# Substitutions in a minibinder against bleomycin resistance protein

The target is a bacterial bleomycin resistance protein.

Target sequence: MTKKSSLIPELQVLNFQQSLDFYTRLAGFKILYMRPEGDFAMLEINGAQLMIEGLTNNRRSWVTAPIEKPFGRGMHLQIEVQDVCGLYRNFKAVDYPIFFEMEEKWYRIDDKETGNKQFLVQDPNGYLLRFFEYIGMRPLGL

Starting binder sequence: MSVEEELRQYYDAAMSGSKSKNDLELAMYKRWAKNDDEAALIIKLYLAIENGDEEAFDKAARKLEEQ

Predicted starting complex, target first:
Amino acid sequence: MTKKSSLIPELQVLNFQQSLDFYTRLAGFKILYMRPEGDFAMLEINGAQLMIEGLTNNRRSWVTAPIEKPFGRGMHLQIEVQDVCGLYRNFKAVDYPIFFEMEEKWYRIDDKETGNKQFLVQDPNGYLLRFFEYIGMRPLGL
Amino acid sequence: MSVEEELRQYYDAAMSGSKSKNDLELAMYKRWAKNDDEAALIIKLYLAIENGDEEAFDKAARKLEEQ
Repeated sequence: MTKKSSLIPELQVLNFQQSLDFYTRLAGFKILYMRPEGDFAMLEINGAQLMIEGLTNNRRSWVTAPIEKPFGRGMHLQIEVQDVCGLYRNFKAVDYPIFFEMEEKWYRIDDKETGNKQFLVQDPNGYLLRFFEYIGMRPLGL
Repeated sequence: MSVEEELRQYYDAAMSGSKSKNDLELAMYKRWAKNDDEAALIIKLYLAIENGDEEAFDKAARKLEEQ
């Protein structure tokens, strides 16, 4: 049984099926469960959990202001995956718009650097996703 | 009516404000997005509408018709 994460984003989406197709077919998320009435899915990739919910007349949709694309302005989700290059190729294979092309980025931590391979896409609603693969630590050069 | 001619009507409706851009994207998705390639083209069509970029729209519309 998959342990529930202590933080699970829930994204309001305009077109539920379009968003579900994006996360499952292009981005490689698995459906952990859906609700019987539709327009809700709990998704998982590499232990990261994410909910999507269609905008409906549901009184429990806690929208903080009238919304329009792009959604999620000023934030992004960092999502660790096991094969970021493979995922990037999936997006490129269908010519999906890339927000920021694949890069290798090293960040200083004390006397070392930690490295990521990463690229960014927006989902169909505009939510910014940074997919990355940890590639190790290295000492600072002399 | 060709796919490009139909899509031109969608573009014109968006620019005139007679229909919501999000409603037009949903309609395009439901009508033409049968695979990942076409789904990506719908995103490009939406972005072209959002930016008022007629050249980008026509390019993506032509690719969709070639499907």

Every structure here is modeled, and every verdict on binding is a prediction rather than a measurement.

## E to R at position 25, Y to A at position 46

The predicted effect of these binder substitutions is strongly negative. In the starting design, E25 on helix 2 hydrogen-bonds to target Q18 and forms a salt bridge with target K69, while Y46 on helix 3 rests against that lysine. The variant cannot be placed reliably, possibly because it reverses a complementary charge and removes an aromatic surface. The starting design remains the current lead.

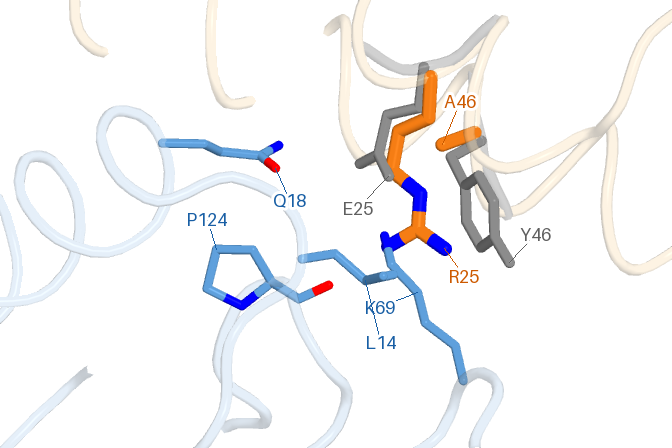
E to R at position 25 and Y to A at position 46, overlaid on the earlier pose, with old side chains gray, new ones orange and target L14, Q18, K69 and P124 blue. Each close-up shows one of several predicted models, with close polar atoms joined by dashes; the text goes by what most predictions agree on, which may be fewer bonds.

## E to N at position 25, L to W at position 47

This pair is predicted to be highly deleterious. No dependable binding mode emerges. Neutral asparagine cannot keep the salt bridge to target K69, and tryptophan may be too bulky where L47 of helix 3 meets target P97.

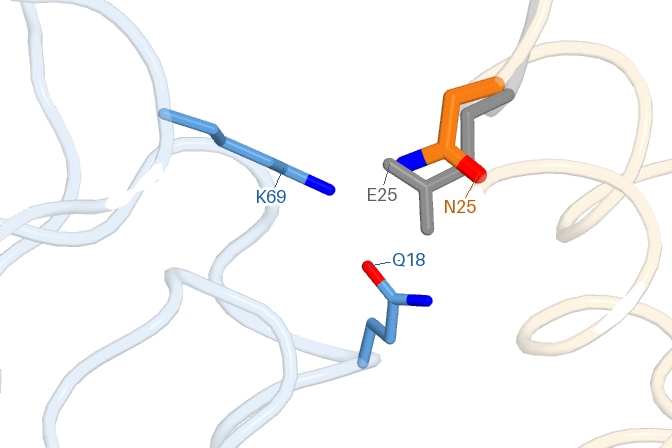
E to N at position 25, overlaid on the earlier pose near target Q18 and K69.

## N to D at position 22, L to A at position 26, K to V at position 44

The predicted effect is strongly positive, and this design becomes the current lead. On helix 2, positions 22 and 26 let go of target L14 and N15. On helix 3, K44's salt bridge and backbone hydrogen bond with target D95 give way to valine packing against target V94, D95 and Y96.

The binder shifts: its A39 reaches target R25, its A40 reaches target L26, and its E25 trades target K69 for N15. A compact hydrophobic residue may suit the target's V94 and Y96 patch, although no substitution is tested alone.

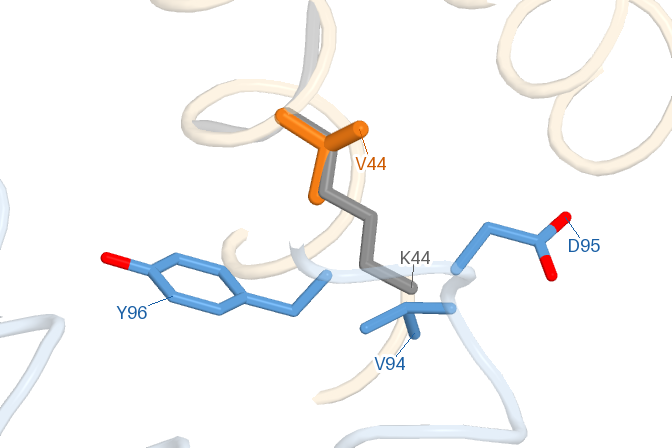
K to V at position 44 near target V94, D95 and Y96, with the old binder overlaid on the new pose.

## E to Q at position 25, Y to K at position 29, K to Y at position 59

Together these have a large negative predicted effect. Binder Q25 keeps the hydrogen bonds to target N15 and Q18, and K29 on helix 2 replaces tyrosine's hydrogen bond to target D21 with a salt bridge. On helix 4, however, Y59 only grazes target D95, which the lysine paired with. Binder V44 and K63 also lose packing there, so a looser hold on that aspartate is a plausible cause.

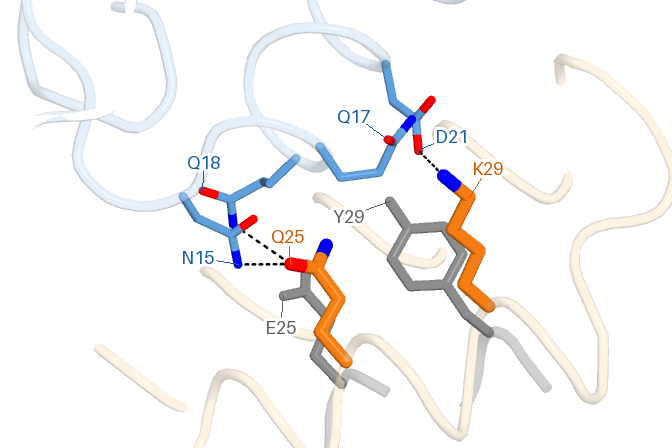
E to Q at position 25 and Y to K at position 29, with target N15, Q17, Q18 and D21.

## E to D at position 25, D to M at position 36, E to R at position 50

This design is predicted to be deleterious. The binder's shorter D25 reaches target Q18 but no longer N15. On helix 3, M36 and R50 still touch target R25 and K69, respectively, but both salt bridges disappear. A new one between binder D22 and target K69 apparently does not compensate.

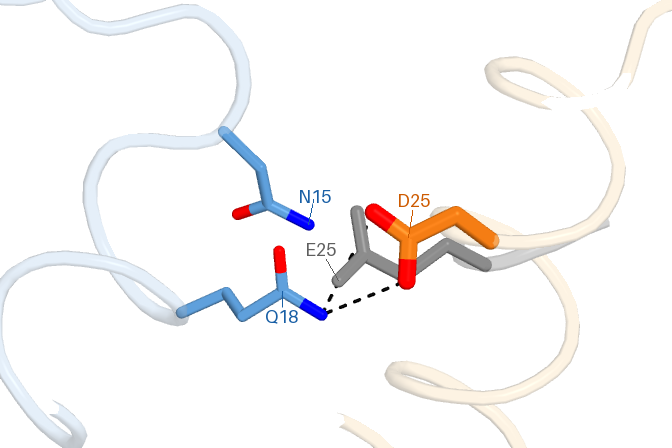
E to D at position 25 beside target N15 and Q18, with the old binder overlaid on the new pose.

## A to L at position 40, L to H at position 41, V to G at position 44

A strongly negative effect is predicted. In the current lead, all three helix 3 residues touch target V94, whereas the variant finds no reliable placement. Leucine may crowd the interface, histidine adds polarity, and glycine removes packing and tends to destabilize helices.

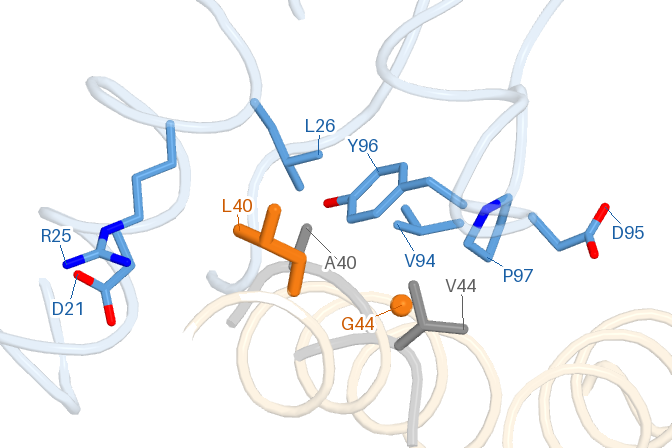
A to L at position 40 and V to G at position 44, with target residues including L26, V94, D95 and Y96.

## D to P at position 36, A to S at position 39, I to V at position 42

These helix 3 substitutions are predicted to be beneficial, and all three enter the current lead. Binder P36 still lies against target R25, while the salt bridge passes to binder D37. Position 39 exchanges target R25 for D21, whose carboxylate accepts a hydrogen bond from the serine. Position 42 has no lasting target contact before or after.

Binder Y29 also gains packing against target Q17 and Q18. The gains seem to outweigh losses that include binder E25's hydrogen bonds.

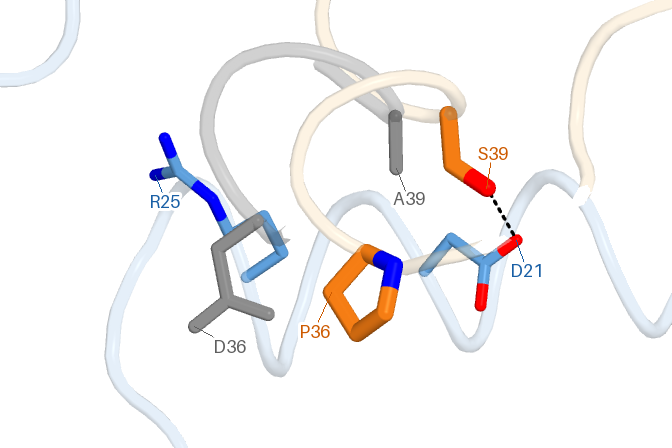
D to P at position 36 and A to S at position 39, with target D21 and R25.

## Y to R at position 29, P to S at position 36, I to N at position 43

The predicted effect is sharply negative. In the current lead, Y29 contacts target Q17, Q18 and D21, P36 meets target R25, and I43 nestles against target Q18, D21 and F22. The more polar replacements probably undermine this packing, but the variant's placement is too uncertain to tell.

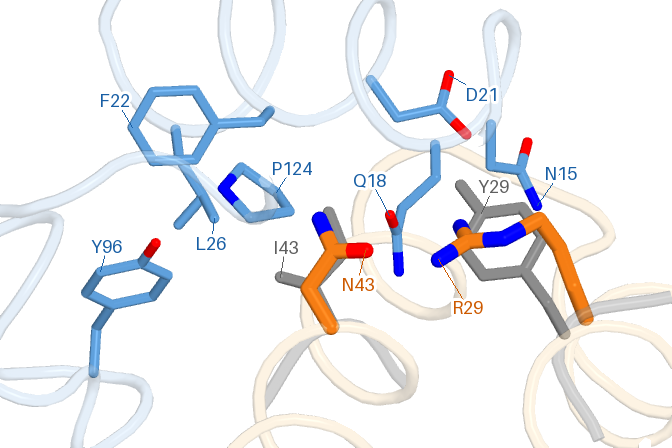
I to N at position 43 and Y to R at position 29, overlaid on the earlier pose near target Q18, D21 and F22.

## A to L at position 56, K to R at position 63

This helix 4 pair has a positive predicted effect and is carried into the current lead. Where alanine makes no stable contact, binder L56 reaches target D95 and P97. Binder R63 preserves lysine's salt bridge to target D95 and hydrogen bond to the target A93 backbone. The added packing is the likelier explanation, though it is not isolated.

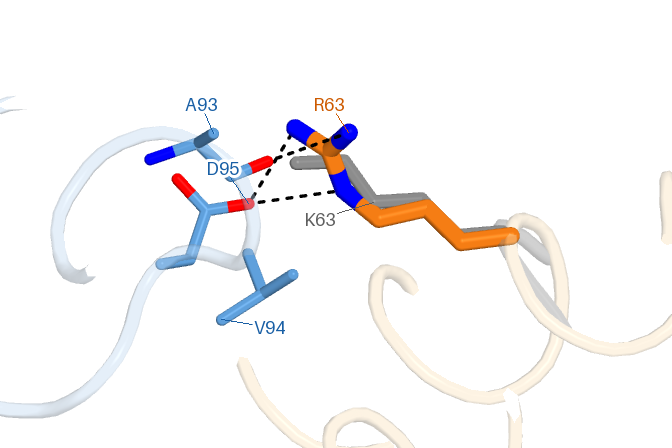
K to R at position 63, with target A93, V94 and D95.

## Y to S at position 46, R to Y at position 63

The design is predicted to be severely deleterious. It yields no trustworthy pose. The current lead's Y46 lies against target Q18 and P124 and hydrogen-bonds to target K69 and the P124 backbone, a span probably beyond serine. Tyrosine at 63 lacks the charge to pair with target D95.

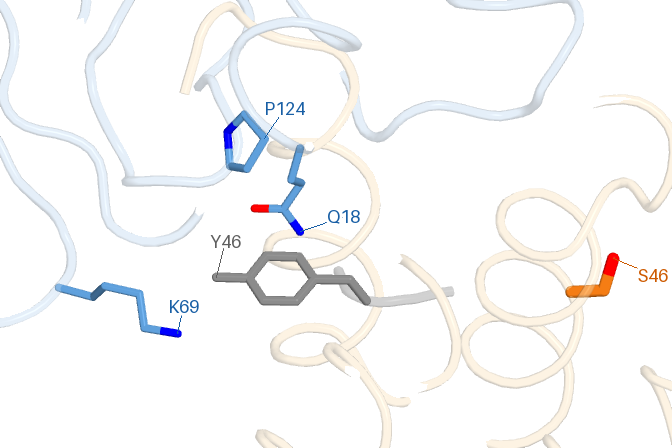
Y to S at position 46, overlaid on the earlier pose near target Q18, K69 and P124.

## Y to L at position 29, L to Y at position 41, R to K at position 63

Here the predicted effect is strongly negative. Binder L29 touches target N15 and Q18 but cannot hydrogen-bond to target D21. Binder Y41 still meets target V94, and K63 keeps the salt bridge to target D95 while losing the target A93 backbone. The missing hydrogen bonds may explain the decline.

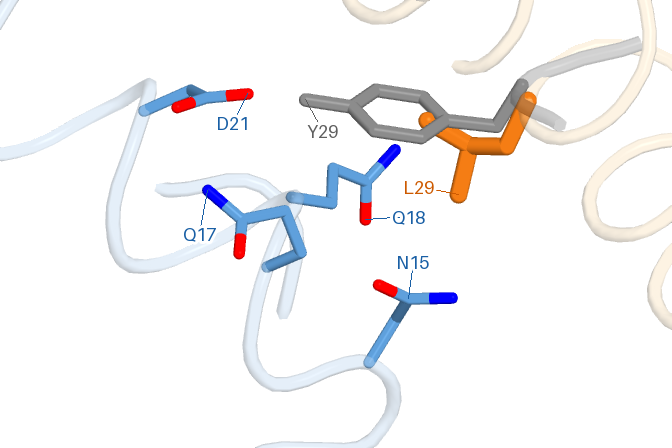
Y to L at position 29, with target N15, Q17, Q18 and D21.

## D to N at position 37, E to D at position 50

These substitutions are predicted to be highly deleterious. Neutralizing position 37 removes its salt bridge to target R25. Binder D50 still pairs with target K69, but Y46 loses target P124 and L56 loses target D95. Even conservative changes in charge and length appear able to disturb other contacts.

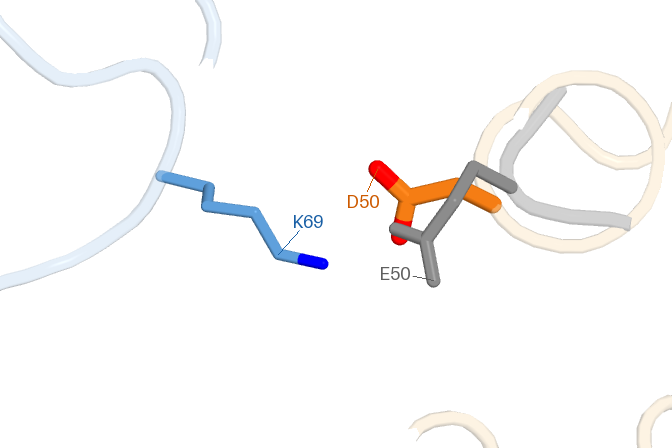
E to D at position 50, with target K69.

## E to L at position 4, S to T at position 39

A large negative effect is predicted. Position 4, on helix 1, has no persistent target contact in either design. Binder T39 touches target D21 and R25 without serine's hydrogen bond, and binder D37 loses its salt bridge. Threonine's extra methyl may fit poorly, though an indirect effect from position 4 remains possible.

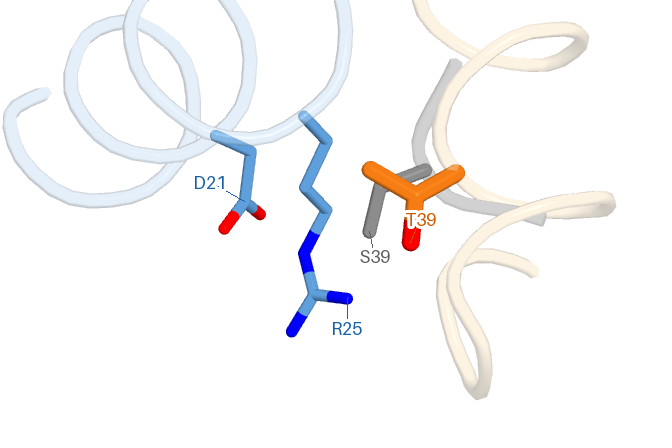
S to T at position 39, with target D21 and R25.

## S to D at position 20, A to D at position 40, I to L at position 43

This combination is predicted to be strongly deleterious. Binder loop position 20 stays without a stable contact. Binder D40 adds a salt bridge to target R25, and L43 exchanges target D21 for P124. Meanwhile, binder L41 loses target V94, and Y46 loses its hydrogen bond to the target P124 backbone. Placing a carboxylate against hydrophobic target L26 may cost more than the new salt bridge returns.

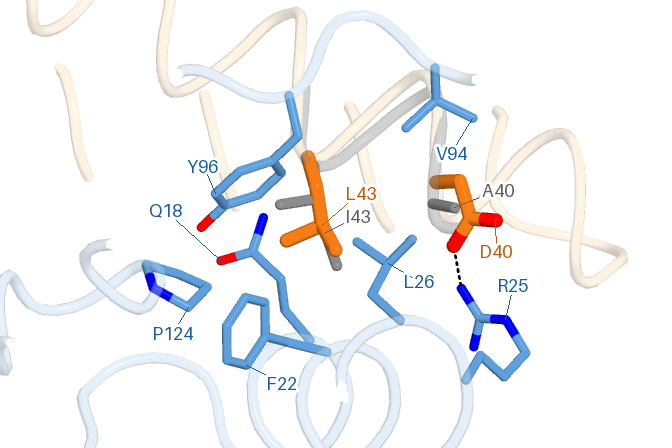
I to L at position 43 and A to D at position 40, with target residues including F22, R25, L26 and P124.

## Y to I at position 29, K to R at position 59

The predicted effect is negative. Like leucine, binder I29 contacts target N15 and Q18 and forfeits the hydrogen bond to target D21. Binder R59 retains the salt bridge to target D95 but not lysine's packing. Either loss could contribute.

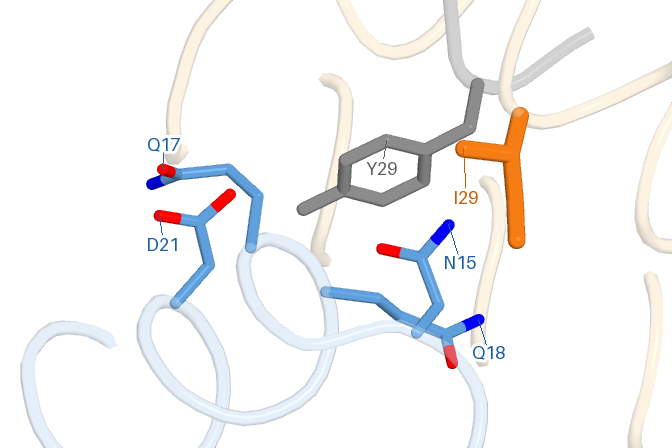
Y to I at position 29, with target N15, Q17, Q18 and D21.

## E to D at position 25, E to R at position 50, R to H at position 63

This design is predicted to be very deleterious. It has no credible bound pose. The current lead's E25 only brushes target K69, so the other substitutions seem more consequential: R50 confronts that lysine with a like charge, and mostly neutral H63 is unlikely to sustain the salt bridge to target D95.

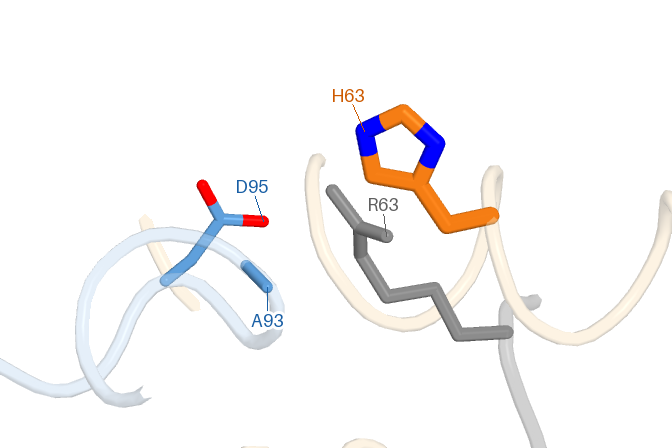
R to H at position 63, overlaid on the earlier pose near target A93 and D95.

## The resulting binder

The best design is the one that adds A to L at position 56 and K to R at position 63. It also carries the earlier D22, A26, P36, S39, V42 and V44. Its modeled interface is confident, and it is predicted to bind far better than the start.

Final sequence: MSVEEELRQYYDAAMSGSKSKDDLEAAMYKRWAKNPDESALVIVLYLAIENGDEELFDKAARRLEEQ

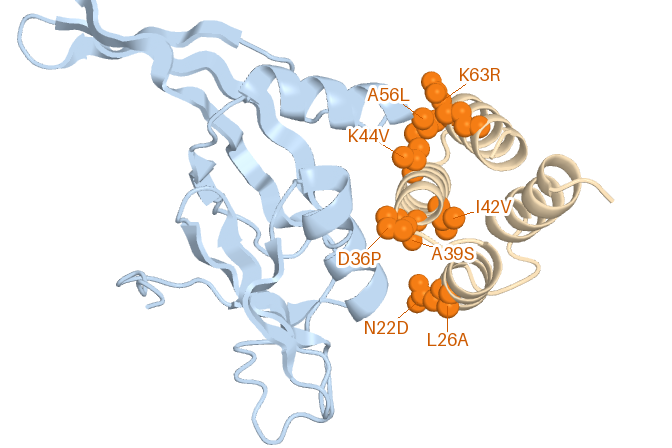
The final complex, with the target pale blue, the binder pale orange and side chains that differ from the start as orange spheres.

## What this target wants from a binder

The predictions favor a hydrophobic center on helix 3: small A40 against target L26, I43 against target F22, and L41, V44 and L47 over target V94, Y96 and P97, extended by L56 on helix 4. Around it, they favor hydroxyl groups with suitable reach: Y29 and S39 for target D21, and Y46 for target K69 and the P124 backbone. Complementary charges complete the interface, with acidic D37 and E50 facing target R25 and K69, and basic K59 and R63 facing target D95.

Because substitutions come in groups, each positional preference is an inference. The predictions argue against reversing or neutralizing those charges, replacing either tyrosine, enlarging positions 39 or 40, and putting polar residues or glycine into the hydrophobic center.